The binder covered a surface of the BetR domain protein from Lactobacillales formed by two helices, their neighbouring loops and the tail of the chain. Nonpolar side chains lay among acidic and basic ones across this patch. All structures and binding effects described here came from a prediction model, and none was measured in a laboratory.

The target sequence was: MDGRLLKAKIVIKGMKIEEFLTKANEYGKLDRSKYYRVLRGEDEFDRSEILTISKTLDLSDNEMLDIFFKQEVS

The starting design, a minibinder of 90 residues, was: MSEKEYKKIGKRVDKLLKILAKNPKSKEAREQLMEIIYKVGKEVEPEIVKNLMKIVKRLDKFSPKEVKNAITKLDVAIEILIRMKKKLQQ

Here is the predicted structure of the unmutated complex.
């Protein structure tokens, strides 16, 4: 998961992180501590969280792939 | 490829992911899943296909938690690739 690109998309949509989290929780469940754990590399988003984030930011299929699935596994 | 064929592919992916969630060492299930990933993704996102192939090849080396995370990634990414492939043909 590309945390830098995710944060950039939040900024492009004109949201602060707390606004993003508030709006995301209107569409699904996205726990604040889970969000920060994943960005630190300590956890992973599940299916519902990926879909919630994508709806909140109105991500295209390409944007979803770039943010969540483009990073290589070493 | 028809809408009926895409539905069959989606059901096949679901079955393979259930198998791999229980037995990530199944070479047959990994190879069949890699074939599907290539088929649905190579024309729309070849770099994503490359990354997903690496995940599938390494499933037998992952911890149970890593397998669960990998299955989630494969499930969502393949769904997106199928959707993009269908759109390309419209």
């Amino acid at each position: 998961m590309d945390g830098r690109l995710l944060k950039a998309k939040i900024v492009i949509k004109g949201m602060k992180i707390e606004e993003f989290l508030t709006k995301a929780n209107e569409y699904g469940k996205l726990d604040r501590s889970k969000y920060y754990r994943v960005l630190r590399g300590e956890d992973e988003f599940d299916r519902s969280e990926i879909l919630t984030i994508s709806k909140t930011l109105d991500l295209s299929d390409n944007e979803m792939l770039d943010i969540f699935f483009k990073q290589e596994v070493s | 490829m028809s809408e009926k064929e895409y539905k069959k592919i989606g059901k096949r992916v679901d079955k393979l992911l259930k198998i791999l969630a229980k037995n990530p060492k199944s070479k047959e299930a990994r190879e069949q899943l890699m074939e599907i990933i290539y088929k649905v993704g190579k024309e729309v996102e070849p770099e994503i296909v490359k990354n997903l192939m690496k995940i599938v090849k390494r499933l037998d080396k992952f911890s149970p938690k890593e397998v669960k995370n990998a299955i989630t990634k494969l499930d969502v990414a393949i769904e997106i690739l199928i959707r993009m492939k269908k759109k390309l043909q419209q």

The binder met the target mainly through its third and fourth helices. Mutations were made on the working design, the best so far, and were carried forward only if they improved on it.

The first design carried V76M, in the binder's fourth helix, and would be expected to bind about as tightly as the starting design. Valine had rested against target R47 and F69. The longer methionine kept both contacts and reached target I50 and L51 as well. Elsewhere, binder T72 lost its contact with target D46, and binder E45 came close to the like charge of target D66, which may have offset the added packing. Valine was retained.

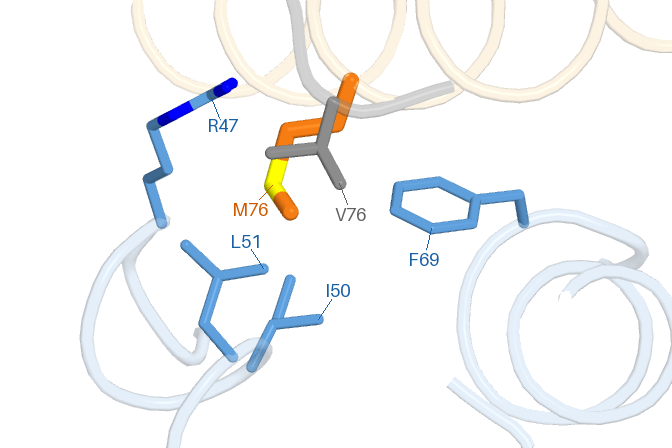
V76M is shown with the old side chain in gray, the new one in orange, and target R47, I50, L51 and F69 in blue. Only one of the repeated predictions is pictured each time, with dashes for its possible hydrogen bonds; some don't hold up in repeat predictions, and the text doesn't count them.

Computed scoring of E45D, in the loop before the binder's third helix, placed it above the working design. Glutamate had lain against target L65, a nonpolar residue that offered its charge no partner. Aspartate, one methylene shorter, formed a salt bridge with target K70 instead, and binder I48 gained contact with target F69. The shorter side chain probably put the negative charge where it could be used. E45D entered the working design.

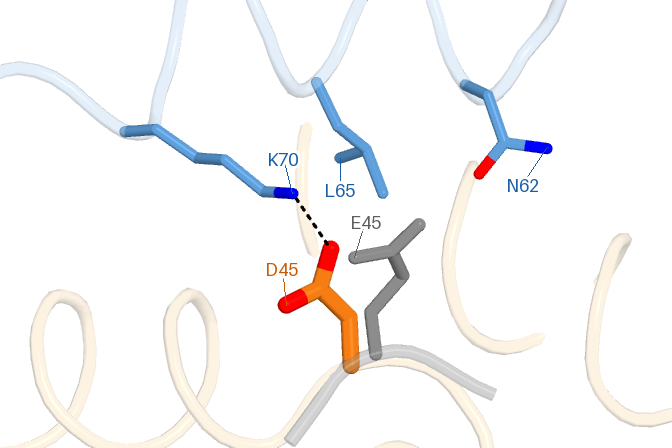
E45D is shown with target N62, L65 and K70.

It would seem that M84T, in the fourth helix, left predicted affinity lower. Methionine had packed against target D61 and L65, whereas threonine only grazed target D61 and N62. Binder L81 gained contact with target L65, and binder K87 formed a salt bridge with target D61, but these apparently did not make up for the reach of a long nonpolar side chain. Methionine stayed.

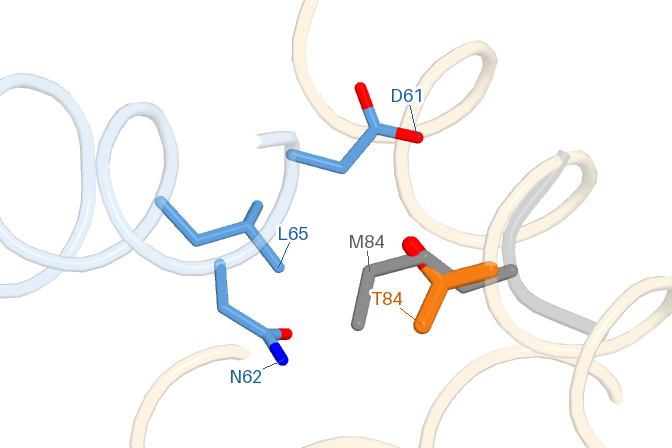
M84T is shown with target D61, N62 and L65.

Made together in the fourth helix, K65N, E79Q and K87R appeared to impair modelled binding severely. Binder K65 had only brushed target D43, and asparagine made no lasting contact. Neutral glutamine gave up the salt bridge between binder E79 and target R47, while the new R87 formed one with target D61. Losing the charge opposite target R47 was a plausible cause, although the three effects could not be separated. None of the mutations was kept.

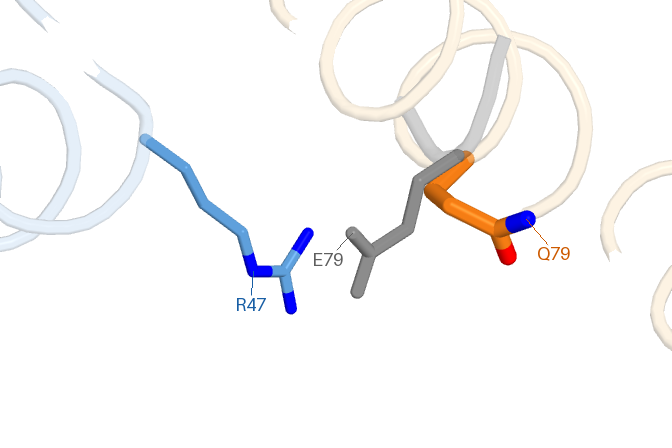
E79Q is shown with target R47.

Per the model, binding after L81M moved neither up nor down to any clear degree. This fourth-helix leucine had made only glancing contact with target L65, and methionine had no consistent partner, although binder M84 gained contact with target N62. A position so marginal to the interface probably had little to gain or lose from an exchange of similar nonpolar residues. The working design was unchanged.

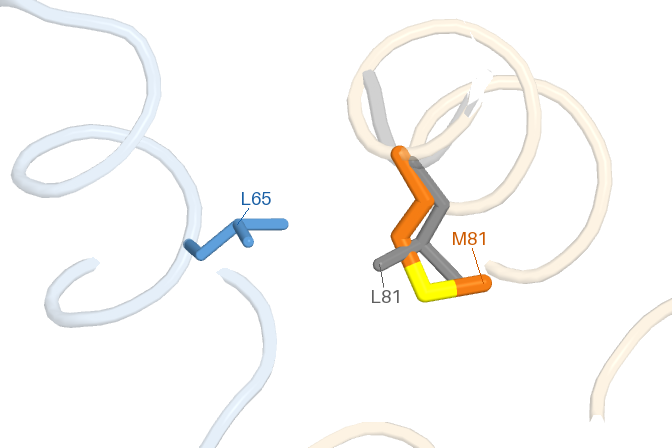
L81M is shown with target L65.

When E66Q, near the start of the fourth helix, was scored, the prediction placed it above the working design. Glutamate had made no stable contact, but glutamine lay against S74 at the end of the target's tail. Binder N51 and F62 gained contacts with target K70 and V73, respectively, and binder K73 formed a hydrogen bond to the backbone of target F68. Removing a negative charge may have let the tail, which carried acidic groups of its own, settle closer. E66Q joined E45D in the working design.

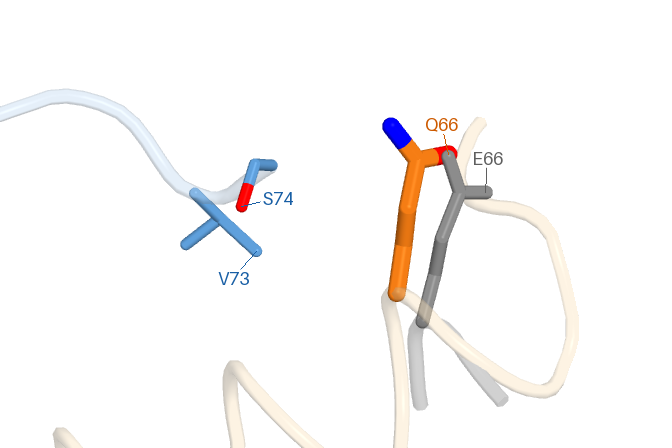
E66Q is shown with target V73 and S74.

One would expect the I80V design to bind about as tightly as the working design. From the fourth helix, isoleucine had touched target D61, M64, L65 and F69. Valine lost the phenylalanine but held the others, and binder R83 gained packing against target D61. The smaller residue, also branched at its beta carbon, seemed to fill the site adequately. With no gain predicted, the working design stayed as it was.

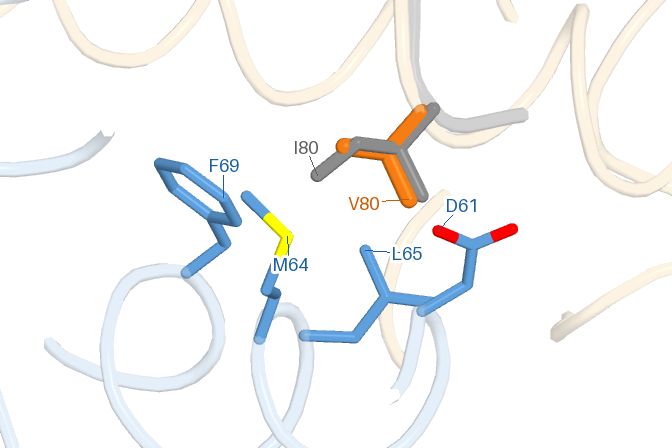
I80V is shown with target D61, M64, L65 and F69.

The combination of T72D, K73R and V76Y, all in the fourth helix, seemed to leave predicted affinity far lower. Threonine had sat against target D46 and R47, which aspartate scarcely reached. Arginine preserved the lysine's salt bridge to target E44 and contact with target F69, but lost the backbone hydrogen bond to target F68 and the contact with target V73. Tyrosine added target I50 and M64 to the valine's partners, yet binder I55 and F62 let go of target V73, and binder N69 of target E44. The loosened tail may have mattered, but no single mutation could be blamed, and all were discarded.

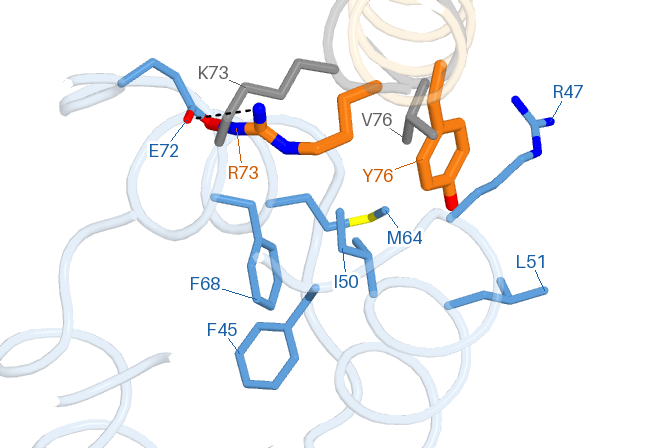
K73R and V76Y are shown with target F45, R47, I50, L51, M64, F68 and E72.

A77G, in the middle of the fourth helix, appeared to impair computed binding. The alanine methyl group had rested on the ring of target F69, which glycine hardly touched. Glycine also tends to make a helix less stable. With the surrounding side chains as they were, either effect could have accounted for the decline, and this design was set aside.

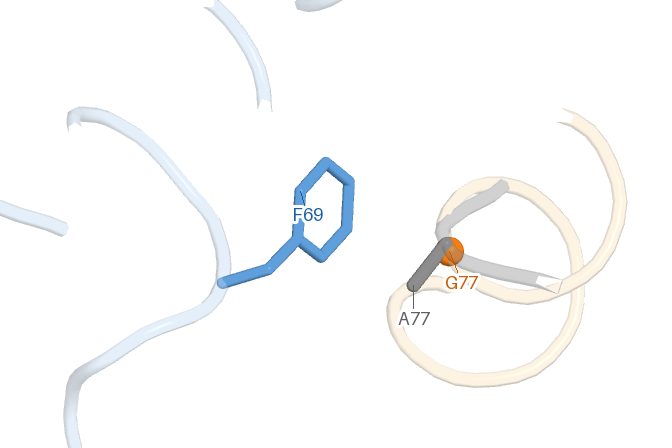
A77G is shown with target F69.

According to the model, binding after T72L, A77V and I80K moved sharply downward. In the working design, binder T72 had contacted target D46 and R47, while binder A77 and I80 had both met target F69. The mutant could not be placed on the target with confidence, so there were no new contacts to interpret. A lysine facing the nonpolar target M64, L65 and F69 might have been costly, but this remained conjecture. The mutations were dropped.

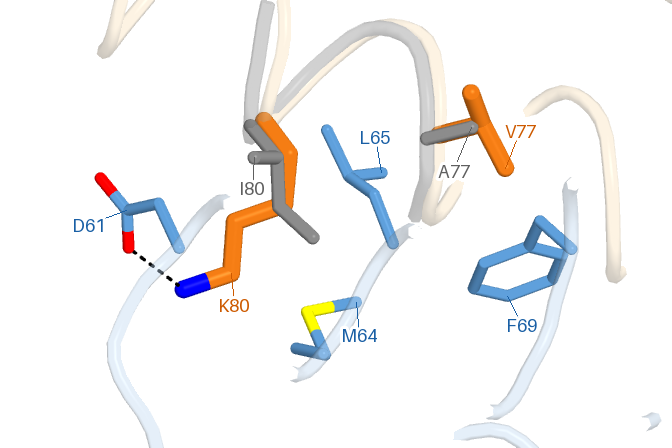
I80K and A77V are shown with target D61, M64, L65 and F69.

Computed scoring of T72Y put it far below the working design. Tyrosine lay against target D46 and R47 just as threonine had, and the differences arose along the third helix. Binder K54 lost its salt bridge with target E72, binder I55 lost target V73, and the packing of binder N51 shifted from target K70 to Q71. The bulky ring may have altered how the two proteins sat together, weakening the hold on the tail. Threonine was retained.

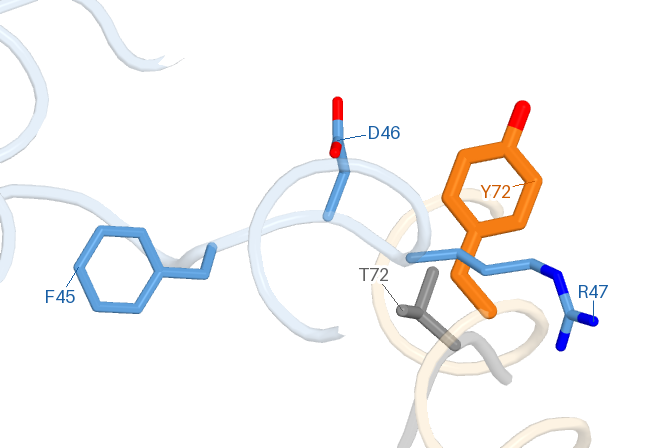
T72Y is shown with target F45, D46 and R47.

It would seem that the fourth-helix mutations A70I, A77I and K87R left modelled affinity much lower. Binder I70 lost the contact that alanine had made with target V73, whereas I77 still met target F69 and R87 still paired with target D61. Binder N51 and K73 found new partners in target V73 and E72, respectively, but binder E47 lost packing against target K70, as did binder I48 against target F69. Crowding by the larger side chains was one possible explanation, though none was tested alone. The working design stood.

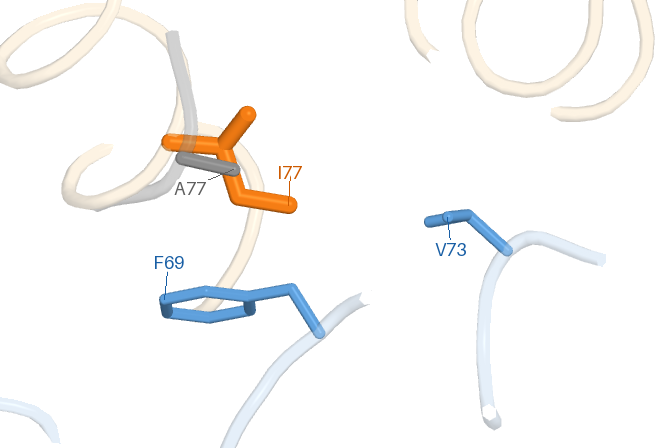
A77I is shown with target F69 and V73.

I80M appeared to weaken predicted binding. Methionine touched the same target residues as isoleucine, namely D61, M64, L65 and F69, so the local contacts did not explain the result. Farther along the helix, binder K73 lost its hydrogen bond to the backbone of target F68 and its contact with target V73. Since valine had been tolerated, the site may have suited a compact, branched residue better than a long, flexible one. Methionine was not adopted.

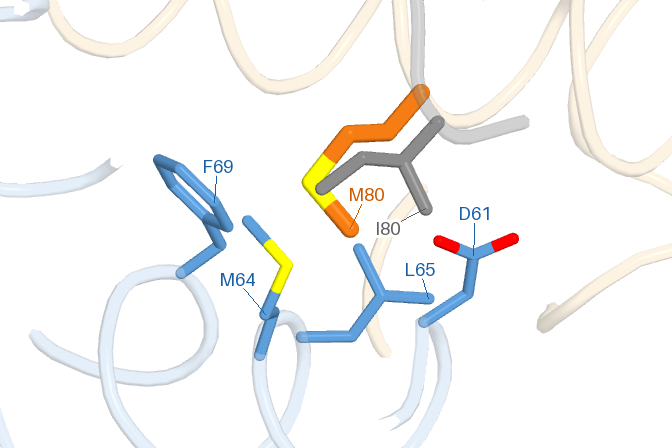
I80M is shown with target D61, M64, L65 and F69.

Per the model, binding after E79D moved downward. Both acids formed a salt bridge from the fourth helix to target R47, and the only other change was that binder D45 no longer lay near the like charge of target D66. The contacts therefore offered no clear reason, although the longer glutamate may have met the arginine with better geometry. Glutamate stayed.

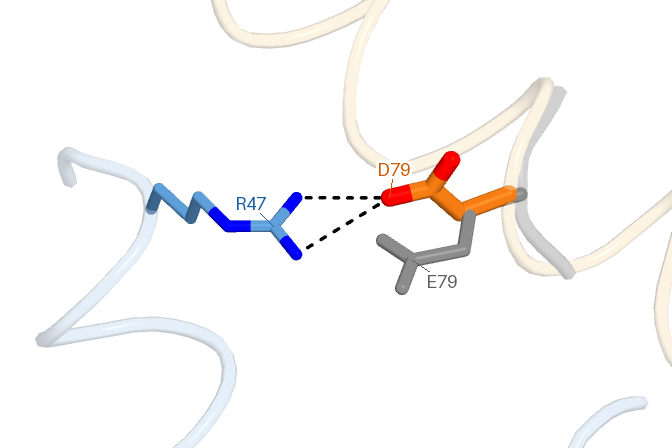
E79D is shown with target R47.

A design combining I48V in the third helix with A77G and I80V in the fourth would be expected to bind more tightly than the working design. All three residues drew back from target F69, with only the glycine still faintly touching it. Binder V48 kept target L65 and K70, binder V80 kept target D61, M64 and L65, and binder D45 gained contact with target L65.

Alone, A77G had been unfavorable and I80V neutral, while I48V had not been tried, so the gain could have come from I48V or from the combination. Trimming several side chains around the same ring may have let the binder seat differently, though the contacts did not establish this. All three mutations entered the working design.

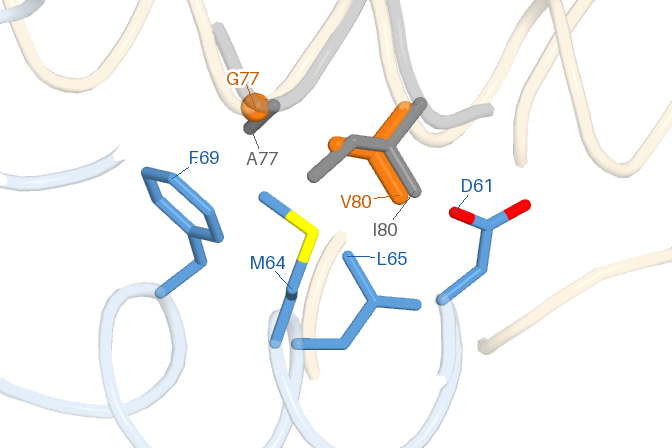
I80V and A77G are shown with target D61, M64, L65 and F69.

Scoring of N51Y, in the third helix, placed its predicted binding far below that of the working design. Asparagine had hydrogen-bonded to the backbone of target F69 and Q71 while resting against target K70. Tyrosine touched all three but made neither bond. Binder V48 gained contact with target F69, but binder D45 lost target L65, and binder K73 lost its links to target F68 and V73. Aromatic packing was apparently a poor substitute for a small amide matched to exposed backbone, and asparagine was kept.

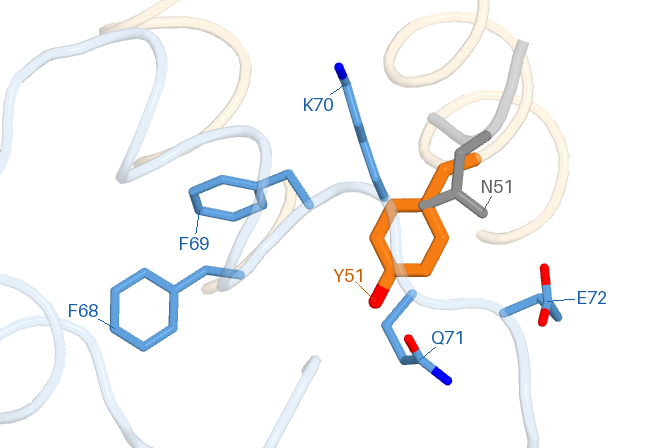
N51Y is shown with target F68, F69, K70, Q71 and E72.

The best design overall thus carried E45D, I48V, E66Q, A77G and I80V. It was predicted to bind far better than the starting design, and its interface was modelled with confidence.

Its sequence was: MSEKEYKKIGKRVDKLLKILAKNPKSKEAREQLMEIIYKVGKEVDPEVVKNLMKIVKRLDKFSPKQVKNAITKLDVGIEVLIRMKKKLQQ

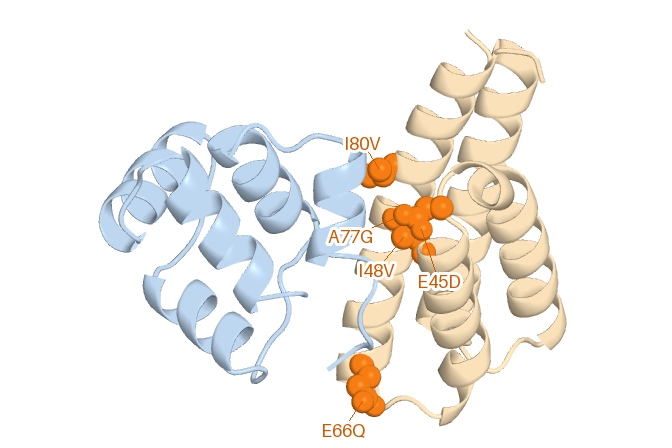
The final complex is shown with the target in pale blue, the binder in pale orange, and the side chains that differ from the start as orange spheres.

Taken together, the predictions favored a binder that met target M64, L65 and F69 with compact nonpolar residues, such as valine at binder positions 48, 76 and 80, and with a longer methionine at position 84. Glycine at binder position 77 was favored only alongside the valines at 48 and 80. Around this center, the preferred design paired charges: binder D75 and E79 with target R47, binder R83 and K87 with target D61, binder D45 and E47 with target K70, and binder K73 with target E44. It held the target's tail and the adjoining helix end through backbone hydrogen bonds from binder N51 and K73, a salt bridge from binder K54 and nonpolar contacts from binder I55 and F62, with neutral glutamine preferred to glutamate at position 66.

The predictions argued against tyrosine at binder positions 51 and 72, methionine at 80, and shorter side chains at 79 and 84. Added bulk never improved predicted binding, and it was often accompanied by lost contacts with the target's tail.